Engineer: The target is a DUF2190 family protein from Eubacteriales: MSKAAFWQRGESLDFTNATTDMIEANTVMTLGSRICVAGTDILPGETGSIHVAGVFAFPKGEGEITAGAEVYFSESDGMITSQAEGGVKAGFAVSGAAADDNKVLVKINA

The starting binder is an antibody Fv: VH: QVQLVQSGAEVKKPGASVKVSCKASGYSFTVHYIHWVRQAPGQGLEWMGYINMFDDSTKYNEKFKGKATMTSDTSASTAYMELSSLRSDDTAVYYCARGPQYRPFRMDYWGQGTTVTVSS VL: DIVMTQSPSTLSASVGDRVTITCKASQSLYMAVAWYQQKPGKAPKLLISDASKLASGVPSRFSGSGSGTEFTLTISSLQPDDFATYFCQQLYNRPLTFGQGTKLEIK

Structure prediction before any mutation:
């Protein structure tokens, strides 16, 4: 019979920076098919904390985003958009953002 | 194309302050960083710090804390650096440079530089 | 602070020569090094990042190598446009620091 045991709440995870650059706190990254946000500065080869849940403010791409909309992170532009094509699923917009707004609030991985 | 255009040369007396501007074009200003780098006459390059254009958060080289103040105006796509209590050894060329969002320490595009001369 | 030490400080060479500039770090940087070219009265220009990755538009005669504490910039066949000052920079941690520069002069 398969069982599971509680490990941790999991809103933040340990993450080892295997790249050649520091990962600054609040950097948006991908973790497989989803996004995460660095919780601390993480030097090359070191382990730090990443957020995999929560509400974050992101740079917004062009266009209006309505509250509750599914949104995607464009790695190439570094922005949240409503366009699924070429983006990584980010979560949903917790409030609307006008076409000329520069930011959008997203509940990630929800 | 990415372009950073800085304000013109300044001549100041000791004790004054100066504010250098760096106007960006050709990219999404709010997702990148702006570094400030100084070069004293005949000397090498010295990193002063950077500002994150998304939230105006700053990281300074400890050497320049209290001397330099970095700000931005997103509506004008412009970063600023103010130097206070100028002394003759603040005479230098001051550059702004872009740090890309995912590789912020890599300064891939530079402004033309602003010469600040401090003399009595 | 991570100290970057370049050698030589000045290098005299002729068009067509192969030249090498070395940068030593006061601690291991993995591959976190960039190289810049600066001509008199001009802003620095990024040539190489990640020790060996050429920036867009940089001629293939430029190459970089190294890891850990020792890094090199090589120009395989020197052109007239290459006479300039070269700086290495560590990208590992704040404060960001540069080498003191190497002036490449025409012989």
């Amino acid at each position: 019979m398969s069982k599971a045991a509680f490990w941790q709440r999991g809103e933040s995870l340990d993450f080892t920076n295997a790249t050649t650059d520091m990962i600054e706190a609040n950097t948006v990254m991908t973790l497989g098919s989803r996004i995460c946000v660095a919780g601390t500065d993480i030097l090359p080869g070191e382990t730090g904390s990443i957020h995999v849940a929560g509400v974050f403010a992101f740079p917004k791409g062009e266009g209006e985003i309505t509250a509750g909309a599914e949104v995607y992170f464009s790695e190439s532009d570094g922005m949240i958009t409503s366009q699924a094509e070429g983006g990584v699923k980010a979560g949903f917009a917790v409030s609307g953002a006008a076409a000329d707004d520069n930011k959008v609030l997203v509940k990630i991985n929800a | 194309q990415v372009q950073l255009v800085q304000s013109g040369a300044e001549v100041k007396k000791p004790g004054a302050s100066v504010k250098v501007s760096c106007k960006a074009s050709g990219y999404s200003f709010t997702v990148h960083y702006i570094h400030w780098v100084r070069q004293a006459p005949g000397q090498g390059l010295e990193w002063m710090g950077y500002i994150n254009m998304f939230d105006d958060s700053t990281k300074y080289n400890e050497k320049f804390k209290g001397k330099a103040t970095m700000t931005s105006d997103t509506s004008a796509s412009t970063a600023y650096m103010e130097l206070s209590s100028l002394r003759s050894d603040d005479t230098a060329v001051y550059y702004c440079a872009r740090g890309p969002q995912y590789r912020p320490f890599r300064m891939d595009y530079w402004g033309q530089g602003t010469t600040v001369t401090v003399s009595s | 602070d991570i100290v970057m030490t370049q050698s030589p400080s000045t290098l005299s060479a002729s068009v067509g020569d192969r030249v090498t500039i070395t940068c030593k770090a006061s601690q291991s940087l993995y591959m976190a090094v960039a190289w810049y070219q600066q001509k008199p009265g001009k802003a620095p220009k990024l040539l190489i990042s990640d020790a060996s990755k050429l920036a867009s538009g940089v001629p293939s005669r430029f190459s970089g190598s190294g890891s850990g504490t020792e890094f090199t910039l090589t120009i395989s066949s020197l052109q007239p446009d290459d006479f300039a000052t070269y700086f290495c920079q560590q990208l590992y941690n704040r404060p960001l620091t540069f080498g003191q520069g190497t002036k490449l002069e025409i012989k």

How does it sit on the target?

Analyst: Every structure and outcome here is computed, with no binding measurements behind it. HC and LC mark the binder's heavy and light chains, each numbered sequentially, and residues without either label belong to the target.

HC Y33 and HC Y50 hydrogen-bond to target E24, while LC R94 forms salt bridges with E24 and D41. HC F54 lies across A57, F58, P59 and K103, and HC Y102 rests against F73. The LC loops also cover T20, M22, L43 and P44.

Engineer: What happens to binding when the binder carries LC Y30A and LC R94M?

Analyst: It probably deteriorates sharply, and the variant cannot be placed reliably on the target. Alanine removes the CDR-L1 ring that meets T20, and methionine removes the CDR-L3 charge that pairs with E24 and D41. The lost charge is a plausible cause, but the mutations are not separated.

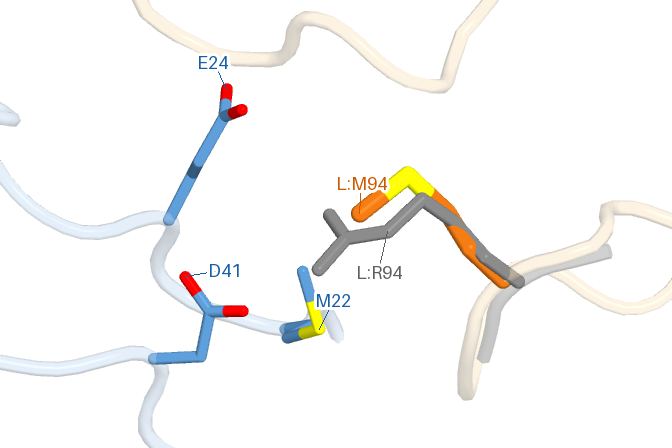
LC R94M near target M22, E24 and D41, with the old side chain gray, the new one orange and target residues blue. In every panel, a dashed line is a polar contact in that particular model; the discussion ignores those that don't recur across predictions.

Engineer: Does HC F105A strengthen the binder's hold?

Analyst: Yes, predicted binding strengthens, and this variant becomes the baseline. The CDR-H3 phenylalanine leans on M22, whereas alanine makes no lasting contact. However, HC Y102 gains a hydrogen bond to the E75 backbone, so removing bulk may let the loop settle more favorably.

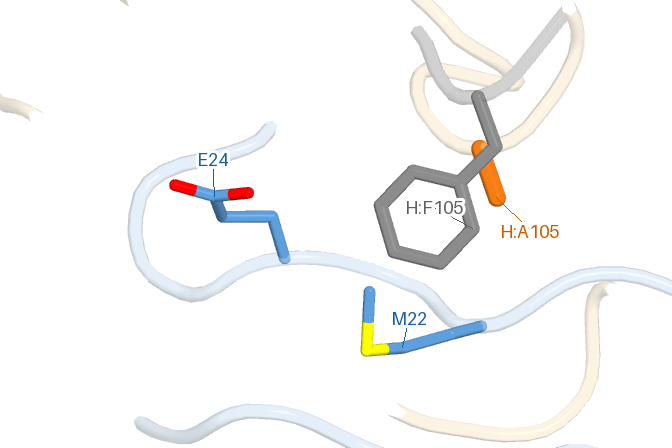
HC F105A near target M22 and E24.

Engineer: Estimate whether LC N93G improves, impairs or maintains binding.

Analyst: It likely impairs it severely. The CDR-L3 asparagine sits against L43, which glycine only grazes, and neighboring LC Y92 loses a hydrogen bond to E46. Glycine may also make the loop too flexible.

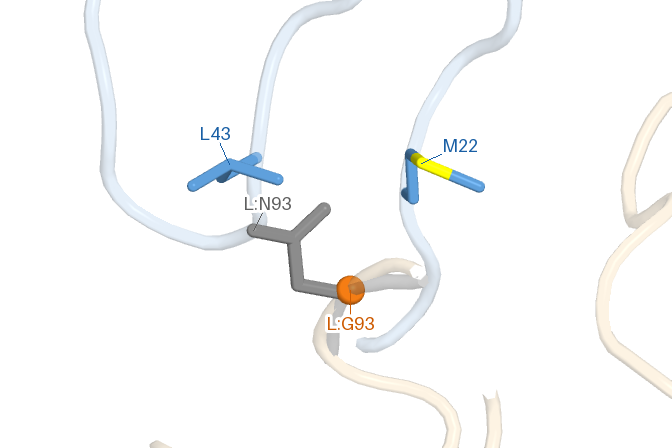
LC N93G near target M22 and L43.

Engineer: True or false: the HC Y33R variant and the baseline bind about equally?

Analyst: False; the variant is predicted to bind worse. The CDR-H1 tyrosine lies against E24, and arginine replaces that contact with a salt bridge. The ring's fit apparently matters more than a complementary charge.

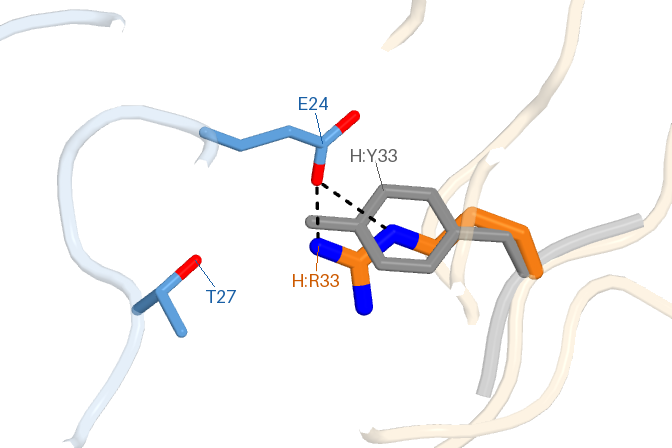
HC Y33R near target E24 and T27.

Engineer: Would swapping the baseline for a variant with HC Y102K and LC N93G improve our hit?

Analyst: No, it is a predicted setback. In CDR-H3, lysine trades the tyrosine's contact with F73 and hydrogen bond to the E75 backbone for a salt bridge with E75, while HC Q101 gains contact with G78. Glycine again loosens the contact with L43, and LC Y92 loses its bond to E46. LC N93G is damaging alone, so the loss cannot be pinned on the lysine.

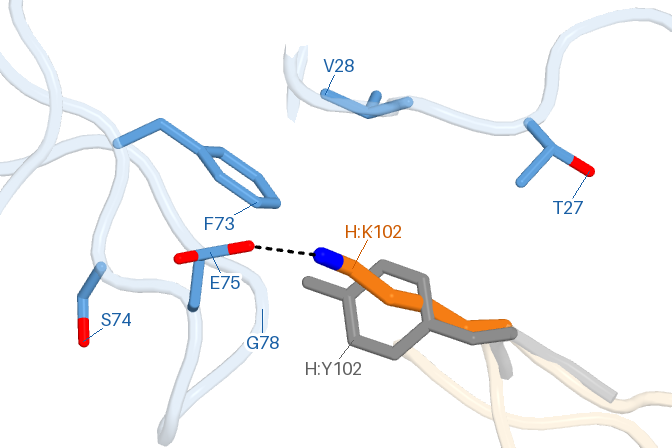
HC Y102K near target F73, E75 and G78.

Engineer: Is it true that HC Q101L with LC L91H would leave binding unaffected?

Analyst: No, modelled binding rises, and both mutations join HC F105A in the baseline. LC L91 in CDR-L3 only skims D21 and M22, but histidine fits against T20 and hydrogen-bonds to its backbone and to D21. In CDR-H3, leucine brushes E75 through G78, much as glutamine brushes D77 and G78. A polar ring meeting a polar loop seems the likelier explanation, though neither mutation appears alone.

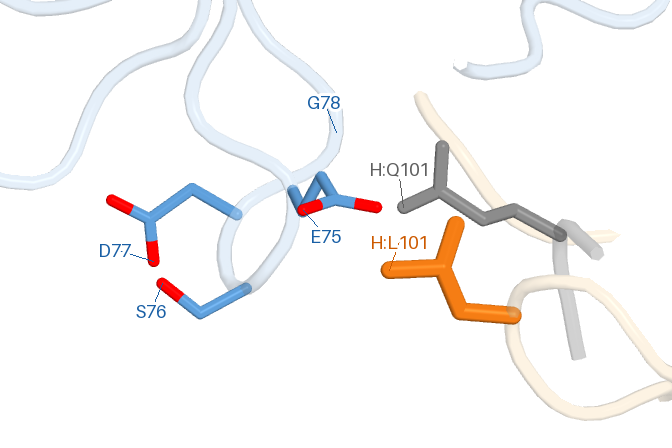
HC Q101L near target E75, S76, D77 and G78.

Engineer: What happens to binding with HC Y102H?

Analyst: It probably stays level, so the baseline keeps tyrosine. Histidine preserves the contact with F73 and the bond to the E75 backbone. It lies less closely against E75, while HC L101 gains contact with D77. A smaller aromatic ring seems able to do much the same job.

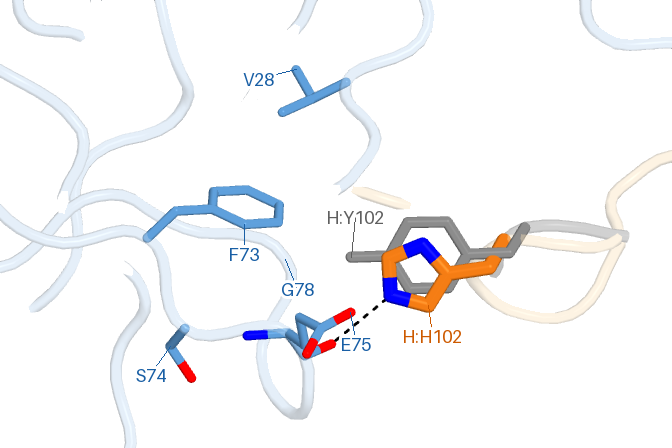
HC Y102H near target V28, F73 and E75.

Engineer: Does LC Y92Q tighten the hold on the target?

Analyst: No, predicted binding gets weaker. This CDR-L3 tyrosine covers L43 and P44. Glutamine keeps P44 and hydrogen-bonds to its backbone but gives up L43, and LC Y30 shifts from T20 to A18, T19 and G45. The new bond may not repay the lost hydrophobic cover.

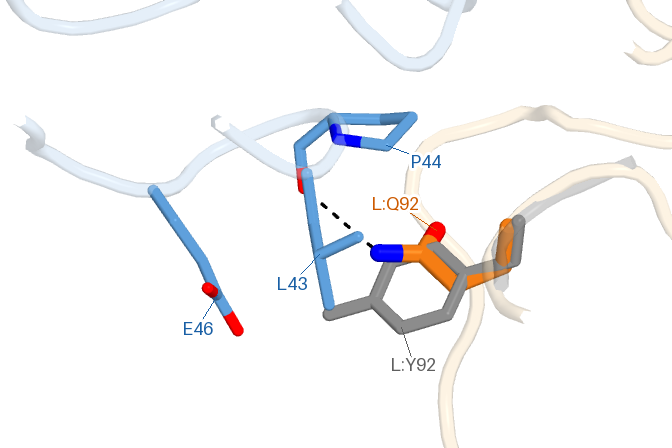
LC Y92Q near target L43, P44 and E46.

Engineer: Would you expect HC F54Q to improve, impair or maintain binding?

Analyst: It likely impairs it. Of the patch under the CDR-H2 phenylalanine, glutamine retains only P59, adding a hydrogen bond to the G78 backbone. HC V31 also loses P59 and M79, and HC Y102 loses F73, suggesting that the nonpolar ring helps seat the other HC loops.

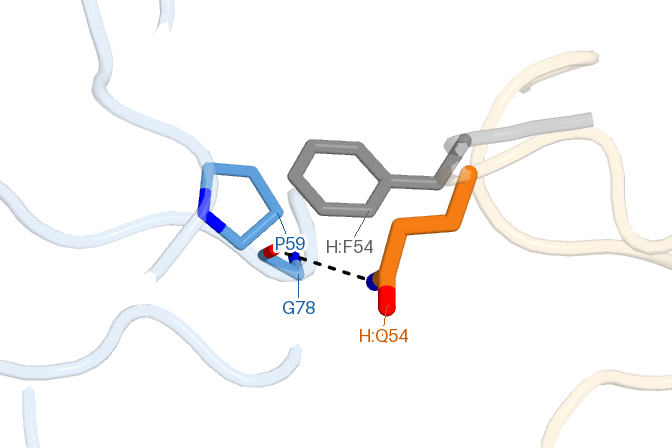
HC F54Q near target P59 and G78, with the old binder laid onto the new pose.

Engineer: The HC Y33A variant binds about as well as the baseline. True or false?

Analyst: False; its computed binding is far worse. Tyrosine both lies against E24 and hydrogen-bonds to it, and alanine does neither. HC P104 picks up contact with E24, but HC Y102 loses F73 and E75, so the disturbance seems to spread beyond the missing ring.

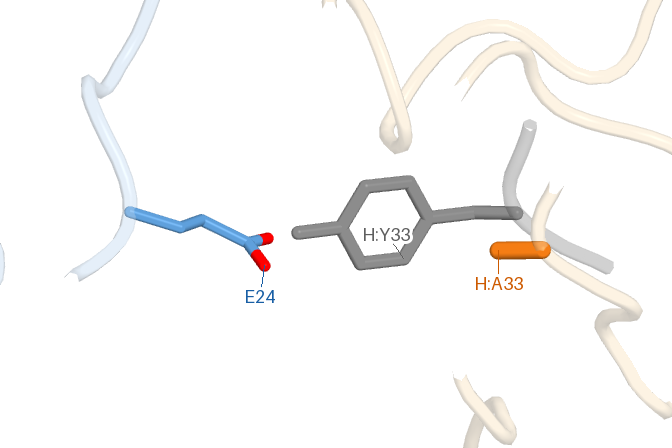
HC Y33A near target E24.

Engineer: Would a variant with HC L101Y and LC R94W be an improvement on the baseline?

Analyst: No, a large setback is predicted. The new tyrosine reaches F73, G78 and the E75 backbone, where leucine only skims the surface, but HC Y102 loses its own hold on F73 and E75. Tryptophan keeps M22 and hydrogen-bonds to E24, yet cannot form arginine's salt bridges with E24 and D41. Competition between the tyrosines, the lost charge or both could be responsible.

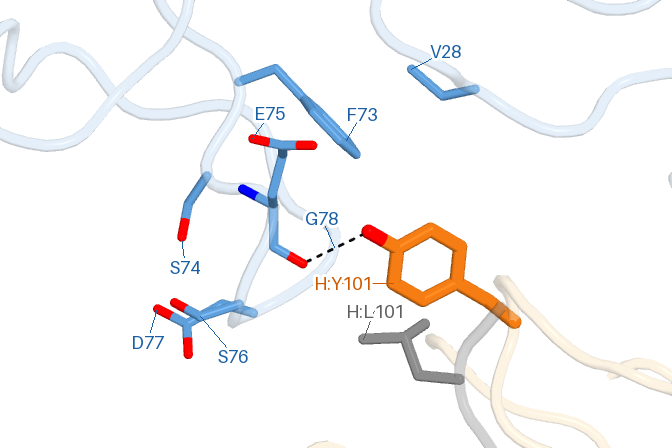
HC L101Y near target F73, E75 and G78.

Engineer: Would HC Y33K leave binding unaffected?

Analyst: No, expected binding drops steeply. Lysine replaces the tyrosine's ring contact and hydrogen bond with a salt bridge to E24, while HC Y102 loses E75 and HC R103 no longer lies against D21. As with arginine, charge seems a poor substitute for the ring and its hydroxyl.

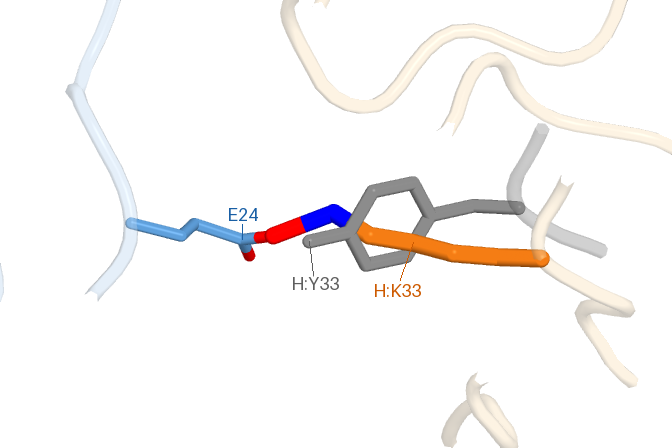
HC Y33K near target E24.

Engineer: How does binding respond to HC L101P?

Analyst: It probably deteriorates. Leucine's light contact with E75 through G78 disappears, HC F54 loses A57, and HC Y102 no longer rests on E75. HC Y102 does gain T27, and LC Y30 bonds to the A18 backbone. Proline's restricted backbone may bend CDR-H3 unfavorably.

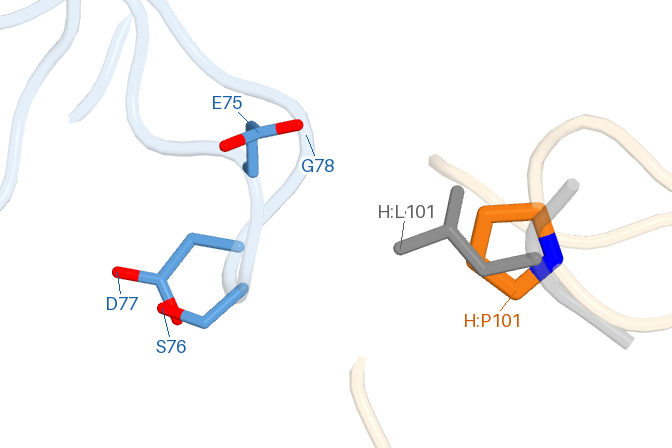
HC L101P near target E75, S76, D77 and G78.

Engineer: Does HC T30I strengthen binding?

Analyst: Yes, it is predicted to, and the mutation enters the baseline. The CDR-H1 threonine hardly reaches M79, whereas isoleucine settles against N102. The larger nonpolar side chain probably adds useful contact surface.

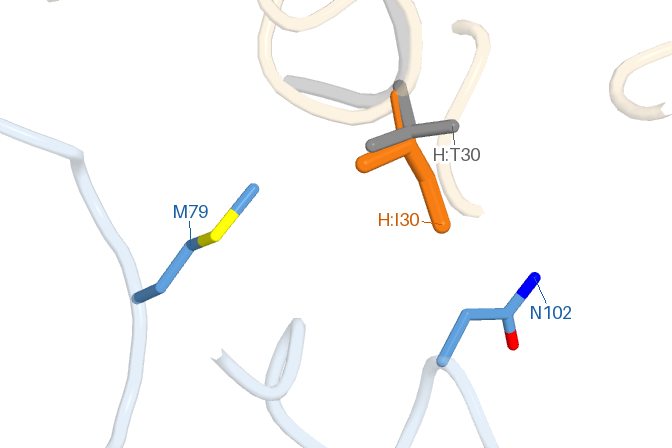
HC T30I near target M79 and N102.

Engineer: Estimate whether HC F54M improves, impairs or maintains binding.

Analyst: It likely impairs it. Methionine still meets A57, F58, P59 and K103, and the backbone hydrogen bond to K103 survives, so the contacts do not explain the loss. A flat, rigid ring may simply fit better than a flexible chain.

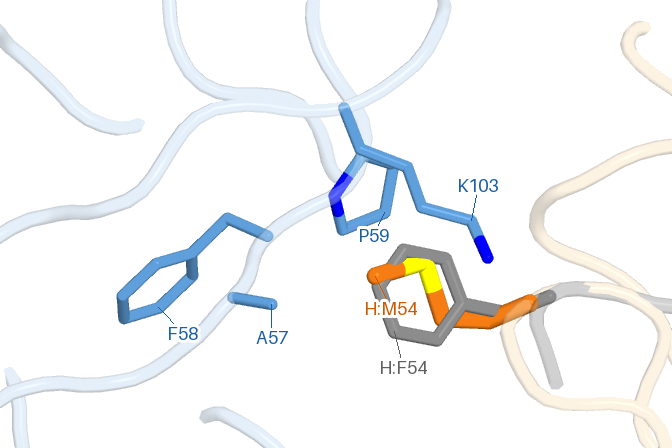
HC F54M near target A57, F58, P59 and K103.

Engineer: True or false: a variant with HC F54L and HC P104E roughly matches the baseline?

Analyst: False; predicted binding is much worse, and no dependable bound arrangement emerges. Leucine removes the ring from the patch around F58. Glutamate replaces a rigid CDR-H3 proline that grazes D21, and might loosen the loop or repel that acidic residue. Their separate effects are unknown.

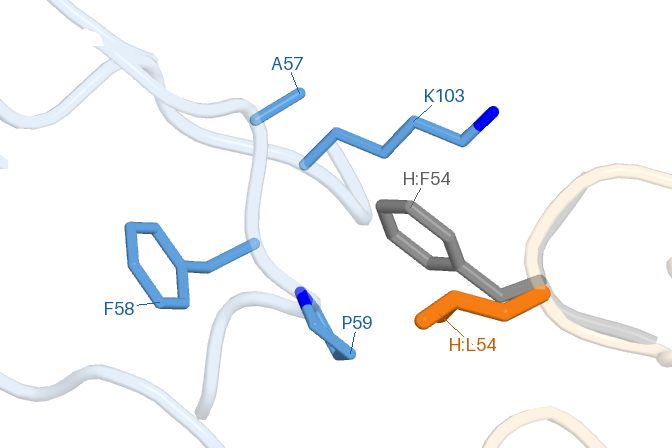
HC F54L near target A57, F58, P59 and K103, with the variant laid onto the earlier design's pose.

Engineer: Which design comes out best overall?

Analyst: The one carrying HC T30I, HC Q101L, HC F105A and LC L91H: VH: QVQLVQSGAEVKKPGASVKVSCKASGYSFIVHYIHWVRQAPGQGLEWMGYINMFDDSTKYNEKFKGKATMTSDTSASTAYMELSSLRSDDTAVYYCARGPLYRPARMDYWGQGTTVTVSS VL: DIVMTQSPSTLSASVGDRVTITCKASQSLYMAVAWYQQKPGKAPKLLISDASKLASGVPSRFSGSGSGTEFTLTISSLQPDDFATYFCQQHYNRPLTFGQGTKLEIK

It is predicted to bind far better than the starting design, with a confidently modelled interface.

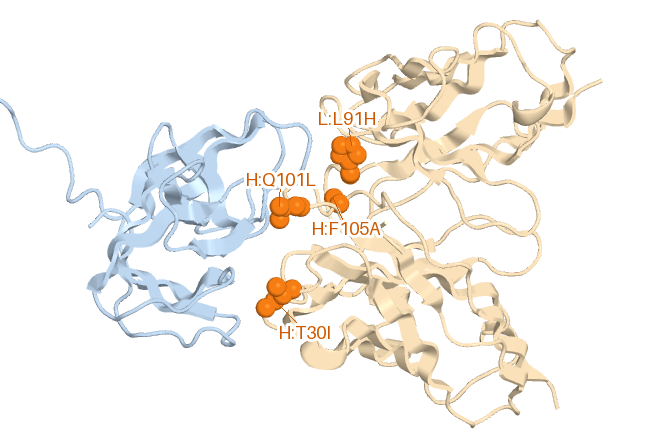
The whole final complex, with the target pale blue, the binder pale orange and side chains that differ from the start as orange spheres.

Engineer: What does this target want from a binder?

Analyst: The predictions favor meeting E24 with tyrosines at HC 33 and HC 50, alongside an arginine at LC 94 that also reaches D41. They favor rings on the nonpolar patches: phenylalanine at HC 54 over A57, F58 and P59, tyrosine or histidine at HC 102 against F73, and tyrosine at LC 92 over L43 and P44, with asparagine beside it at LC 93.

Around those anchors, they favor a small side chain at HC 105, isoleucine at HC 30 and, as a pair, leucine at HC 101 with histidine at LC 91 facing T20 and D21. They disfavor glycine at LC 93, proline at HC 101, and trading the rings at HC 33, HC 54 or LC 92 for flexible side chains, even when the trade offers a new salt bridge or hydrogen bond.